# A nanobody against a DUF1643 domain protein

The surface this nanobody covers is a patchwork of short strands, loops and helix ends, with hydrophobic side chains lying among charged ones. It belongs to a DUF1643 domain-containing protein from Pseudomonadota.

Target sequence: MADRITRRHSDGGRRSTAVFSRCGVYRYALTREWGQGRRIAFVMLNPSVADHRRNDPTIARCESRARDLGATGYRIVNLFAFRATYPQELRGAADPVGPGNDATIRRAAAWADLVICAWGADGALLDRGAEVARMLRRDGYRLCHFGLTKNGAPRHPLYLPRALQPSFWD

Starting nanobody: QVQLVESGGGLVQPGRSLRLSCAASGYTFTFLVMAWYRQAPGKQRELVASILINGSTYYADSVKGRFTISRDNGKNTVYLQMNSLKPEDTAVYYCNVGSNRYWGQGTQVTVSS

Predicted complex (target, then binder):
């Protein structure tokens, strides 16, 4: 916690917050809000280039889906807080999860009205997806997804039709 | 501040029906997730059914086919239609909205001869 930096940006009625490690290696959370009340937490694989000012293609999809569901804000948290463009980079990282990342994920679930998991097949790395799902369910949260892969992982939003609605993850 | 008021509980004979209602007040927006939980004496609180704003539902195995969750987004209200009630359905039933954020006070359902 003491090793974290919060960056803020406001534009066009959208307020954004991003939480990084001081060294910049990790992005723990990205929050965007444009109203009060209806909040979504997205649990993704790992951060890429999106920050407090701009989206990458994945975050743009999450934002569009949040707006379509009538949300007034969303928060991105990740199985692995390590910033990487390609999932295979996670295998080379000494600590891809990041210090205190579980607490950040749990705070996002408590903040949200709906928790959507969308980390894709690579969430199997270090059994991390199963570990996080188990943790959040133990805390009493109902998890949702936009679809499951053949092996039961919640699908990444870039590969799904925009009109696809979330479902409970039994 | 959100306030949840449950109603519709009571004492009924096995095989009969009850309909629970829970009205949310204090906000004008429609919640993304609404749910019913129950807690029997000496047991942990368990999820009975949940419903997303898009109408997608989940049911515990013990109630599938007998219970139906529904919602009226205009009234910010969630319902639980409980048919073919059994003694093992006896519990305090709790309304929950906003995933794990807001809870009602509970309404007693007792199924007994």
């Amino acid at each position: 916690m003491a090793d974290r930096i919060t960056r803020r940006h406001s534009d066009g009625g959208r307020r954004s917050t991003a939480v990084f490690s001081r060294c910049g290696v990790y992005r723990y959370a990205l929050t965007r809000e444009w109203g009060q009340g209806r909040r979504i937490a997205f649990v993704m694989l790992n951060p890429s280039v999106a920050d407090h000012r701009r989206n990458d293609p994945t975050i743009a999809r999450c934002e569009s889906r949040a707006r379509d569901l009538g949300a007034t804000g969303y928060r991105i948290v990740n199985l692995f807080a390590f910033r990487a463009t390609y999932p295979q980079e996670l295998r080379g990282a000494a600590d891809p999860v990041g210090p205190g990342n579980d607490a950040t994920i749990r705070r996002a679930a408590a903040w949200a009205d709906l928790v959507i998991c969308a980390w894709g097949a690579d969430g199997a790395l270090l059994d991390r997806g199963a570990e996080v799902a188990r943790m959040l369910r133990r805390d009493g949260y109902r998890l949702c997804h936009f679809g499951l892969t053949k092996n039961g992982a919640p699908r990444h939003p870039l590969y799904l039709p925009r009109a696809l609605q979330p479902s409970f993850w039994d | 501040q959100v306030q949840l008021v449950e109603s519709g509980g009571g004492l009924v004979q096995p095989g009969r029906s009850l309909r629970l209602s829970c009205a949310a007040s204090g906000y004008t927006f429609t919640f993304l997730v609404m749910a019913w939980y129950r807690q029997a004496p000496g047991k942990q609180r368990e999820l009975v059914a949940s419903i997303l704003i898009n109408g997608s539902t989940y049911y515990a195995d013990s109630v599938k086919g007998r219970f139906t969750i529904s919602r009226d987004n205009g009234k910010n209200t969630v319902y639980l239609q409980m048919n073919s009630l059994k003694p093992e359905d006896t519990a305090v039933y709790y309304c929950n909205v906003g995933s794990n954020r807001y809870w009602g006070q509970g309404t007693q359902v007792t199924v007994s001869s």

Every structure and every effect on binding described here is predicted by computation, not measured. Residues are numbered sequentially along each chain, without an antibody numbering scheme.

At the outset, the binder's CDR1 lies against the target's Gly37, Arg38, Ile40 and Leu114. CDR2 covers the target's Phe168 and its neighbors, and CDR3 sits by Asp113 and Tyr141. Each mutant is made from the baseline, the best design so far, and compared with it.

## Tyr58Asn and Arg101Ile

Computed against the baseline, Tyr58Asn with Arg101Ile is strongly negative for binding. The binder's Tyr58, in CDR2, rests on the target's Arg142, Phe168 and Asp170. Its Arg101, in CDR3, forms a salt bridge with Asp113, though it also lies near the like-charged Arg39. The mutant has no reliable pose, plausibly because it gives up both a broad ring and a charge pair.

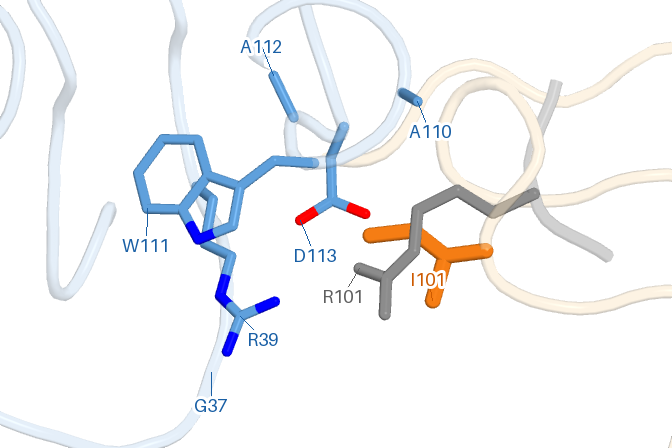
Arg101Ile near the target's Arg39, Trp111 and Asp113, with the old side chain gray, the new one orange and target residues blue. Only one of the repeated predictions is pictured each time, with dashes for its possible hydrogen bonds; the text goes by what most predictions agree on, which may be fewer bonds.

## Ser56Asp and Thr57Ser

With Ser56Asp and Thr57Ser, predicted binding goes down. Both CDR2 residues only graze the target, Ser56 at Pro166 through Phe168 and Thr57 at Phe168. No dependable pose emerges, and such light contacts do not explain why, although a carboxylate may be unwelcome beside this largely nonpolar patch.

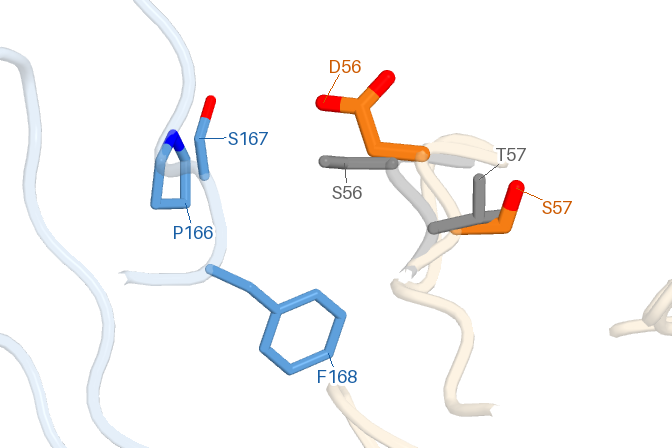
Ser56Asp and Thr57Ser, overlaid on the earlier pose, beside the target's Pro166, Ser167 and Phe168.

## Ser56Ala and Arg101Val

When Ser56Ala joins Arg101Val, predicted binding suffers badly. Alanine removes a hydroxyl at the fringe of the interface, while valine removes the charge that pairs with the target's Asp113. The mutant cannot be placed with confidence. The lost salt bridge is the likelier cause, though neither change is tested alone.

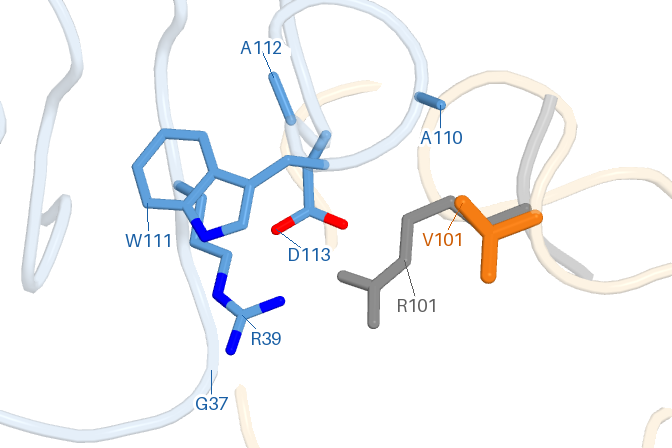
Arg101Val, overlaid on the earlier pose, near the target's Arg39, Trp111 and Asp113.

## Asn54Arg and Ser99Asn

Asn54Arg with Ser99Asn computes as positive for binding. In CDR2, Asn54 hydrogen-bonds to the backbone of the target's Pro166; the longer arginine reaches the backbone of Asp68 instead, while staying against Gln165. In CDR3, position 99 still touches the target's Asp113 but trades a backbone-to-backbone hydrogen bond there for a bond to the Arg142 backbone. The binder's Arg101 also gains a bond to the backbone of Trp111.

Longer polar side chains seem to suit the accessible backbone here. Both changes enter the baseline.

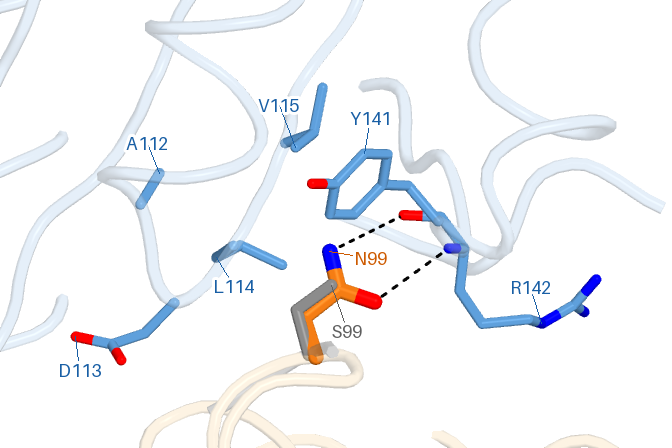
Ser99Asn among the target's Asp113, Tyr141 and Arg142.

## Phe29Tyr and Ile53Arg

Predicted binding goes down steeply with Phe29Tyr and Ile53Arg. The binder's Phe29, in CDR1, lies on the target's Gly37 and Arg38, and Ile53, in CDR2, brushes Leu69. The mutant's pose is uncertain. Either the added hydroxyl or a second arginine next to the binder's Arg54 could be hard to accommodate.

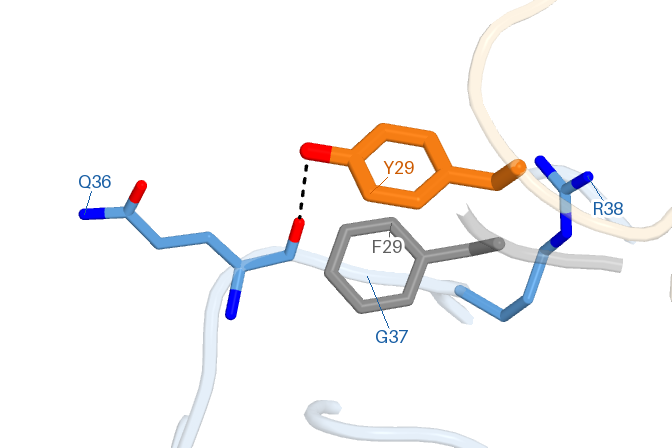
Phe29Tyr beside the target's Gln36, Gly37 and Arg38.

## Leu32Thr and Arg101Trp

For Leu32Thr and Arg101Trp, modelled binding suffers severely, and no convincing pose remains. The binder's Leu32, in CDR1, fits against the target's Arg38, Ile40 and Leu114, a surface that the shorter, more polar threonine probably covers poorly. Tryptophan cannot reproduce the Arg101 salt bridge to Asp113 and is unlikely to match its bonds to the Ala110 and Trp111 backbone.

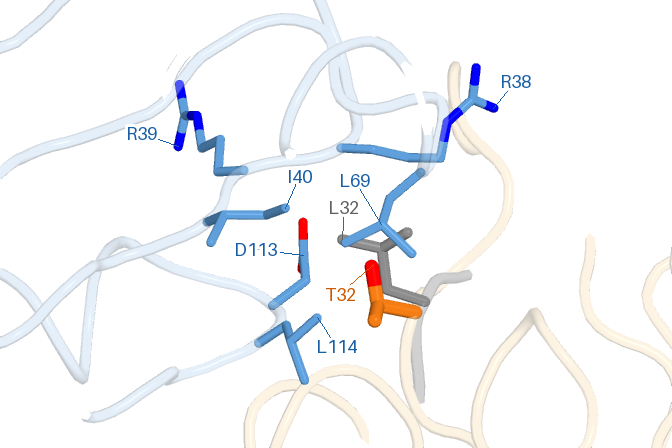
Leu32Thr, overlaid on the earlier pose, facing the target's Arg38, Ile40 and Leu114.

## Ser56Gly and Arg101Lys

Against the baseline, the computed outcome of Ser56Gly and Arg101Lys is positive for binding. Lysine keeps the salt bridge with the target's Asp113 and bonds to the backbone of Trp111 and Ala112. The close approach to the target's Arg39 disappears, which may relieve repulsion. Gly56 only skims Phe168, and the binder's Asn100 loses its packing on Tyr141. The two changes share the credit, and both are carried forward.

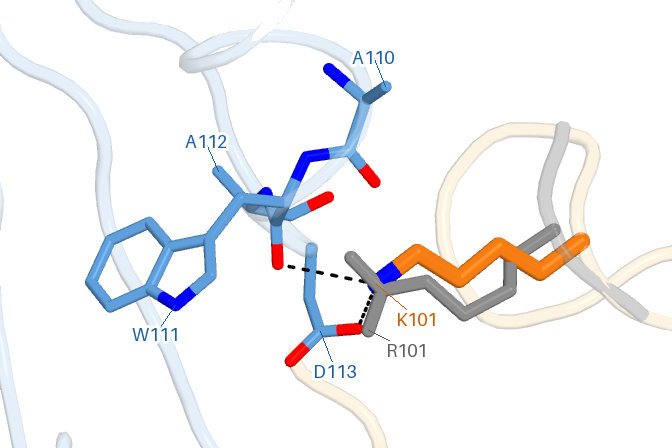
Arg101Lys beside the target's Ala110, Trp111, Ala112 and Asp113.

## Tyr27Ile and Leu52Ser

With Tyr27Ile and Leu52Ser, expected binding drops sharply and the pose becomes unreliable. The binder's Tyr27, in CDR1, has no lasting contact with the target. Leu52, in CDR2, nestles against the target's Cys144, Pro166, Ser167 and Phe168. Serine would leave much of that patch uncovered, although the change at 27 could also disturb its own loop.

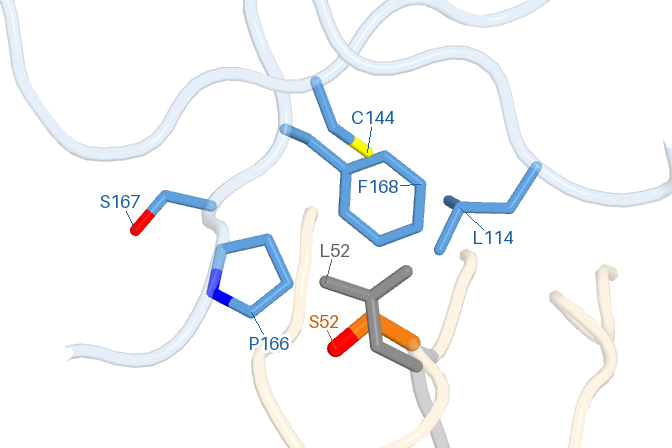
Leu52Ser, overlaid on the earlier pose, near the target's Cys144, Pro166 and Phe168.

## Val33Lys and Gly98Met

Predicted binding suffers heavily under Val33Lys and Gly98Met. The binder's Val33, in CDR1, touches the target's Leu114 and Phe168, and Gly98, in CDR3, lightly meets Ala112 and Asp113. No credible pose is found. Lysine may bury a charge among hydrophobic groups, and methionine may need room that only glycine leaves.

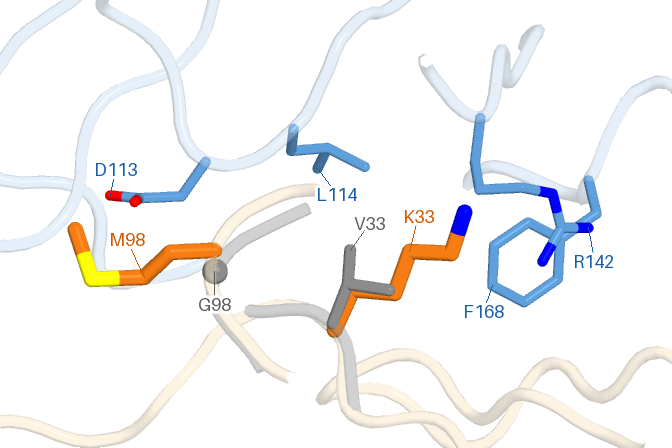
Gly98Met and Val33Lys, overlaid on the earlier pose, near the target's Asp113, Leu114, Arg142 and Phe168.

## Leu32Gln and Arg54His

Leu32Gln with Arg54His is computed to be negative for binding. Gln32 leaves the target's Arg38, Ile40 and Leu114 and leans on Asp113. His54 keeps Gln165 but loses Leu69 and the bond to the Asp68 backbone.

CDR1 also rearranges. The binder's Phe31 moves onto the target's Arg38, Ile40 and Ala71, while Phe29 loses its packing and Thr30 its hydrogen bond to Arg38. This suggests that leucine at 32 helps hold the loop in register.

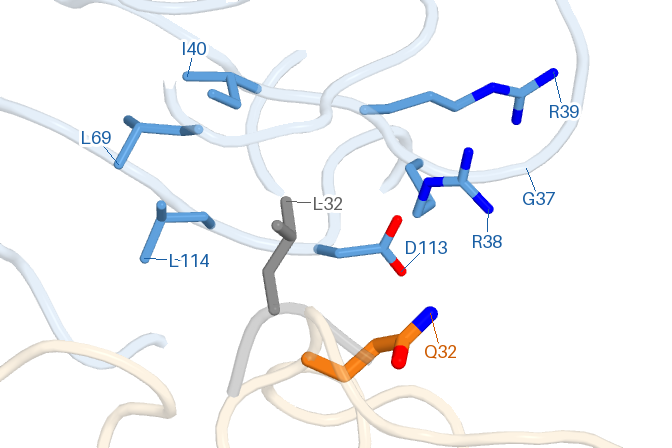
Leu32Gln among the target's Arg38, Ile40, Asp113 and Leu114.

## Tyr27Lys and Gly98Leu

Modelled binding goes far down with Tyr27Lys and Gly98Leu, leaving no trustworthy pose. The binder's Tyr27 has no persistent target contact to lose. Leucine at 98 may crowd the target's Ala112 and Asp113 or restrict the bend of CDR3, but the sparse contacts cannot settle the cause.

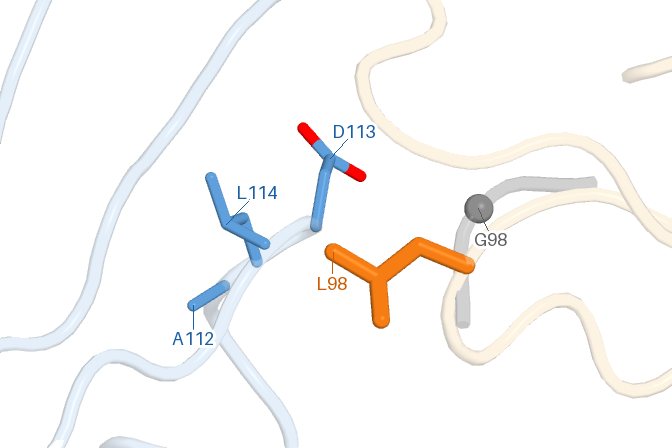
Gly98Leu, overlaid on the earlier pose, beside the target's Ala112, Asp113 and Leu114.

## Phe29Trp and Lys101Glu

In the case of Phe29Trp and Lys101Glu, predicted binding suffers. Trp29 covers the target's Gly37 and Arg38, as phenylalanine does. Glu101 finds a salt bridge with the target's Arg39, but it gives up the bonds to the Trp111 and Ala112 backbone and sets its negative charge near Asp113. The binder's Val33 also loses Leu114, and Asn99 its bond to Arg142. The new charge pair apparently does not repay these losses.

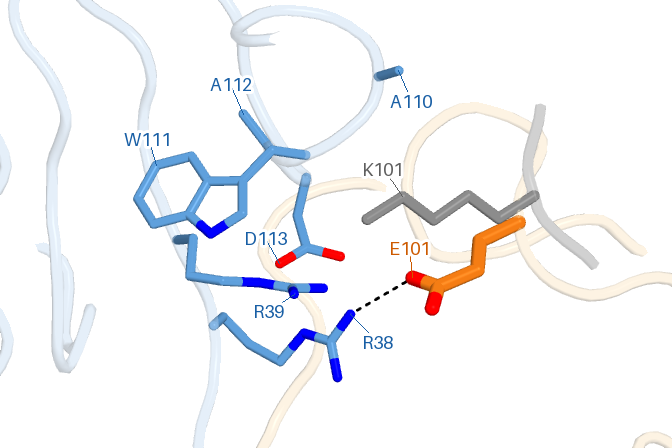
Lys101Glu near the target's Arg39, Trp111, Ala112 and Asp113.

## Leu32Tyr and Asn99Tyr

The computed result for Leu32Tyr and Asn99Tyr is strongly negative for binding, with no settled pose. One ring replaces the leucine fitted against the target's Ile40 and Leu114. The other replaces an asparagine that lies against Asp113 and Tyr141 and bonds to the Arg142 backbone. Either may be too bulky for its place.

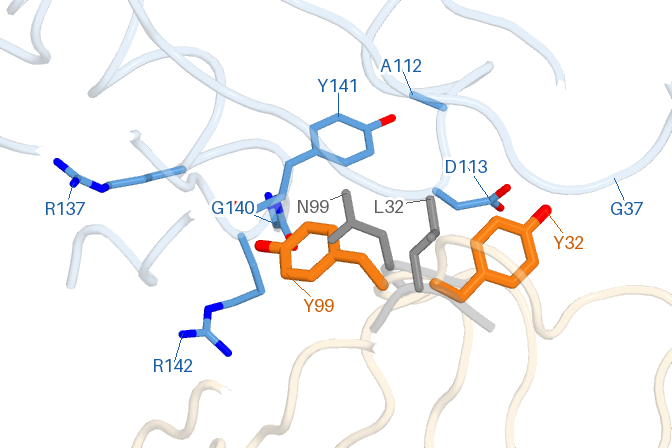
Leu32Tyr and Asn99Tyr, overlaid on the earlier pose, with the target's Gly37, Asp113, Tyr141 and Arg142.

## Leu32Glu and Lys101Met

With Leu32Glu and Lys101Met, predicted binding falls a long way, and the binder cannot be positioned reliably. Glutamate would bring a charge against the target's hydrophobic Ile40 and Leu114. Methionine has roughly the reach of lysine but lacks the ammonium group that engages the target's Asp113 and the nearby backbone. Both changes plausibly cost something.

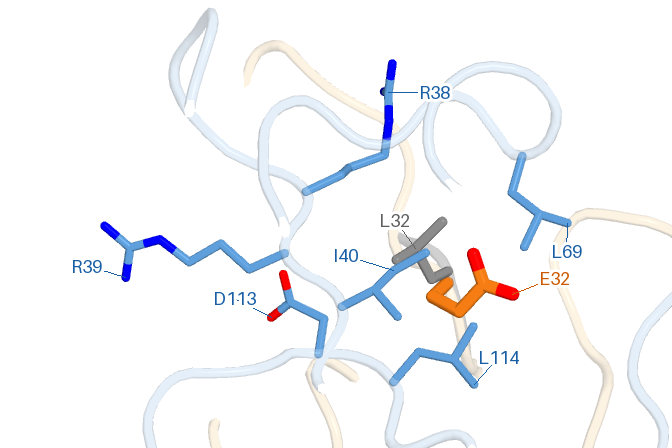
Leu32Glu, overlaid on the earlier pose, facing the target's Arg38, Ile40, Asp113 and Leu114.

## Leu32Ile and Asn100Phe

As for Leu32Ile and Asn100Phe, expected binding suffers greatly and the pose is in doubt. Isoleucine is as hydrophobic as leucine but branches nearer the backbone, so it may fit the target's Arg38, Ile40 and Leu114 differently. In CDR3, phenylalanine removes the amide of Asn100, which bonds to the target's Gly140 backbone, and adds a rigid ring. The two effects cannot be separated.

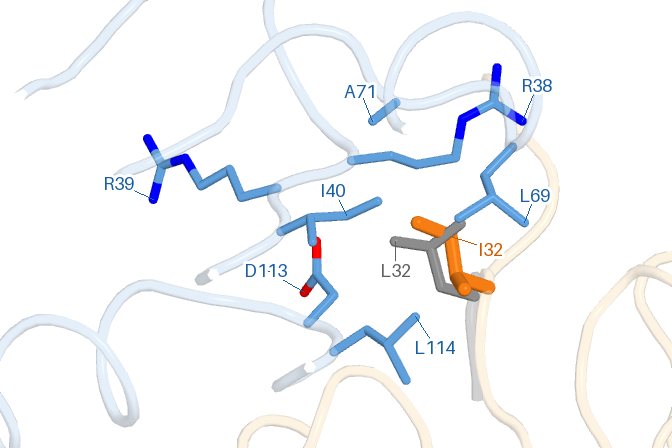
Leu32Ile facing the target's Arg38, Ile40 and Leu114.

## Val33Gln and Asn100Leu

Computed against the baseline, Val33Gln with Asn100Leu is positive for binding. Gln33 exchanges packing on the target's Leu114 and Phe168 for a hydrogen bond to the Asp113 backbone. Leu100 makes the opposite trade, giving up the bond to Gly140 to lie against Gly140 and Tyr141. The binder's Asn99 shifts its bonding from the backbone of Arg142 to that of Ala109 and Ala112, and Ser50 loses a bond to Arg142.

Position 33 thus accepts a neutral polar group, and the Asn100 hydrogen bond proves dispensable in this pairing. Both changes join the baseline.

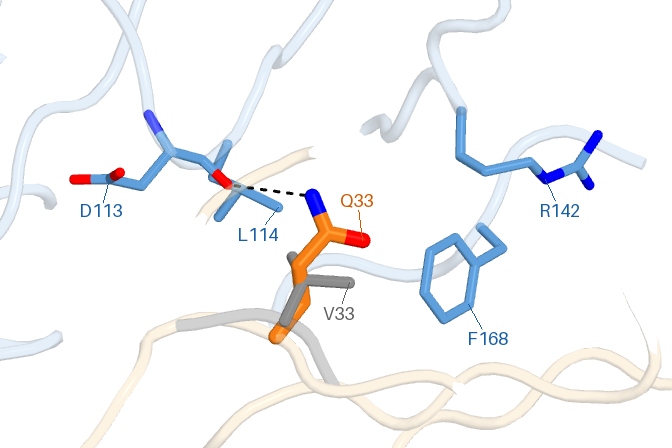
Val33Gln near the target's Asp113, Leu114, Arg142 and Phe168.

## Leu52Phe and Gly98Thr

Predicted binding goes down markedly with Leu52Phe and Gly98Thr, and no firm pose survives. Phenylalanine may overfill the space that leucine occupies by the target's Cys144, Pro166 and Phe168. Threonine adds a branched side chain where glycine just skirts Ala112 and Asp113. Crowding at either place could account for the result.

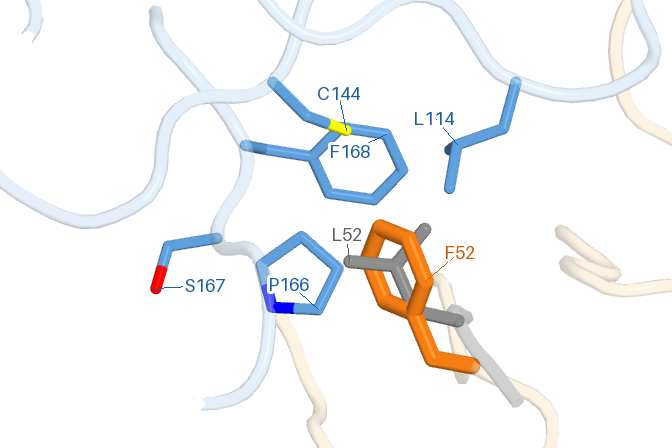
Leu52Phe beside the target's Cys144, Pro166, Ser167 and Phe168.

## Phe29His and Tyr58Glu

With Phe29His and Tyr58Glu, modelled binding suffers. His29 keeps the target's Gly37 but loses Arg38. Glu58 touches Ser167 and Phe168 and bonds to the Phe168 backbone, but it abandons Arg142 and Asp170. The original aromatic rings appear to offer broader coverage than these smaller, more polar groups.

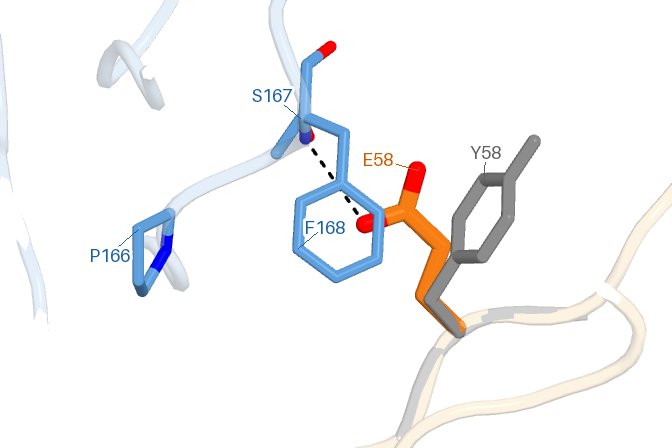
Tyr58Glu near the target's Pro166, Ser167 and Phe168, with the old binder overlaid on the new pose.

## The resulting design

The best design carries Val33Gln, Asn54Arg, Ser56Gly, Ser99Asn, Asn100Leu and Arg101Lys. It is predicted to bind far better than the starting nanobody, and its interface is modelled with confidence.

Final nanobody: QVQLVESGGGLVQPGRSLRLSCAASGYTFTFLQMAWYRQAPGKQRELVASILIRGGTYYADSVKGRFTISRDNGKNTVYLQMNSLKPEDTAVYYCNVGNLKYWGQGTQVTVSS

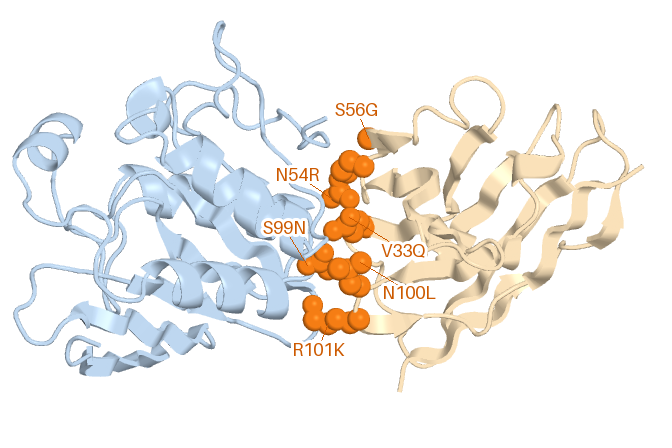
The whole final complex, with the target pale blue, the binder pale orange and the side chains that differ from the start as orange spheres.

## What this target wants from a binder

The predictions favor well-fitted nonpolar contacts combined with hydrogen bonds to the target's backbone. Because the changes come in pairs, each preference is an inference.

The packing rests on the binder's Leu32 against the target's Arg38, Ile40 and Leu114, and on Leu52 against Cys144, Pro166 and Phe168. Every mutant replacing either leucine fares worse. Phe29 is favored over the target's Gly37 and Arg38, Tyr58 across Arg142, Phe168 and Asp170, and Leu100 on Gly140 and Tyr141. The framework's Leu47 and CDR2's Ser50 add contacts that no mutant tests.

The polar contacts center on the target's Ala109 to Asp113. A positive side chain at binder position 101, lysine in the best design, pairs with Asp113 and bonds to nearby backbone. Neutral amides suit positions 33 and 99, and arginine at 54 reaches the Asp68 backbone.

The predictions disfavor nonpolar or acidic residues at 101, altered size or polarity at 32 and 52, and loss of the ring at 58. More tentatively, they argue against lysine at 33, aromatic rings at 99 and 100, and replacing Tyr27, and they favor keeping glycine at 56 and 98.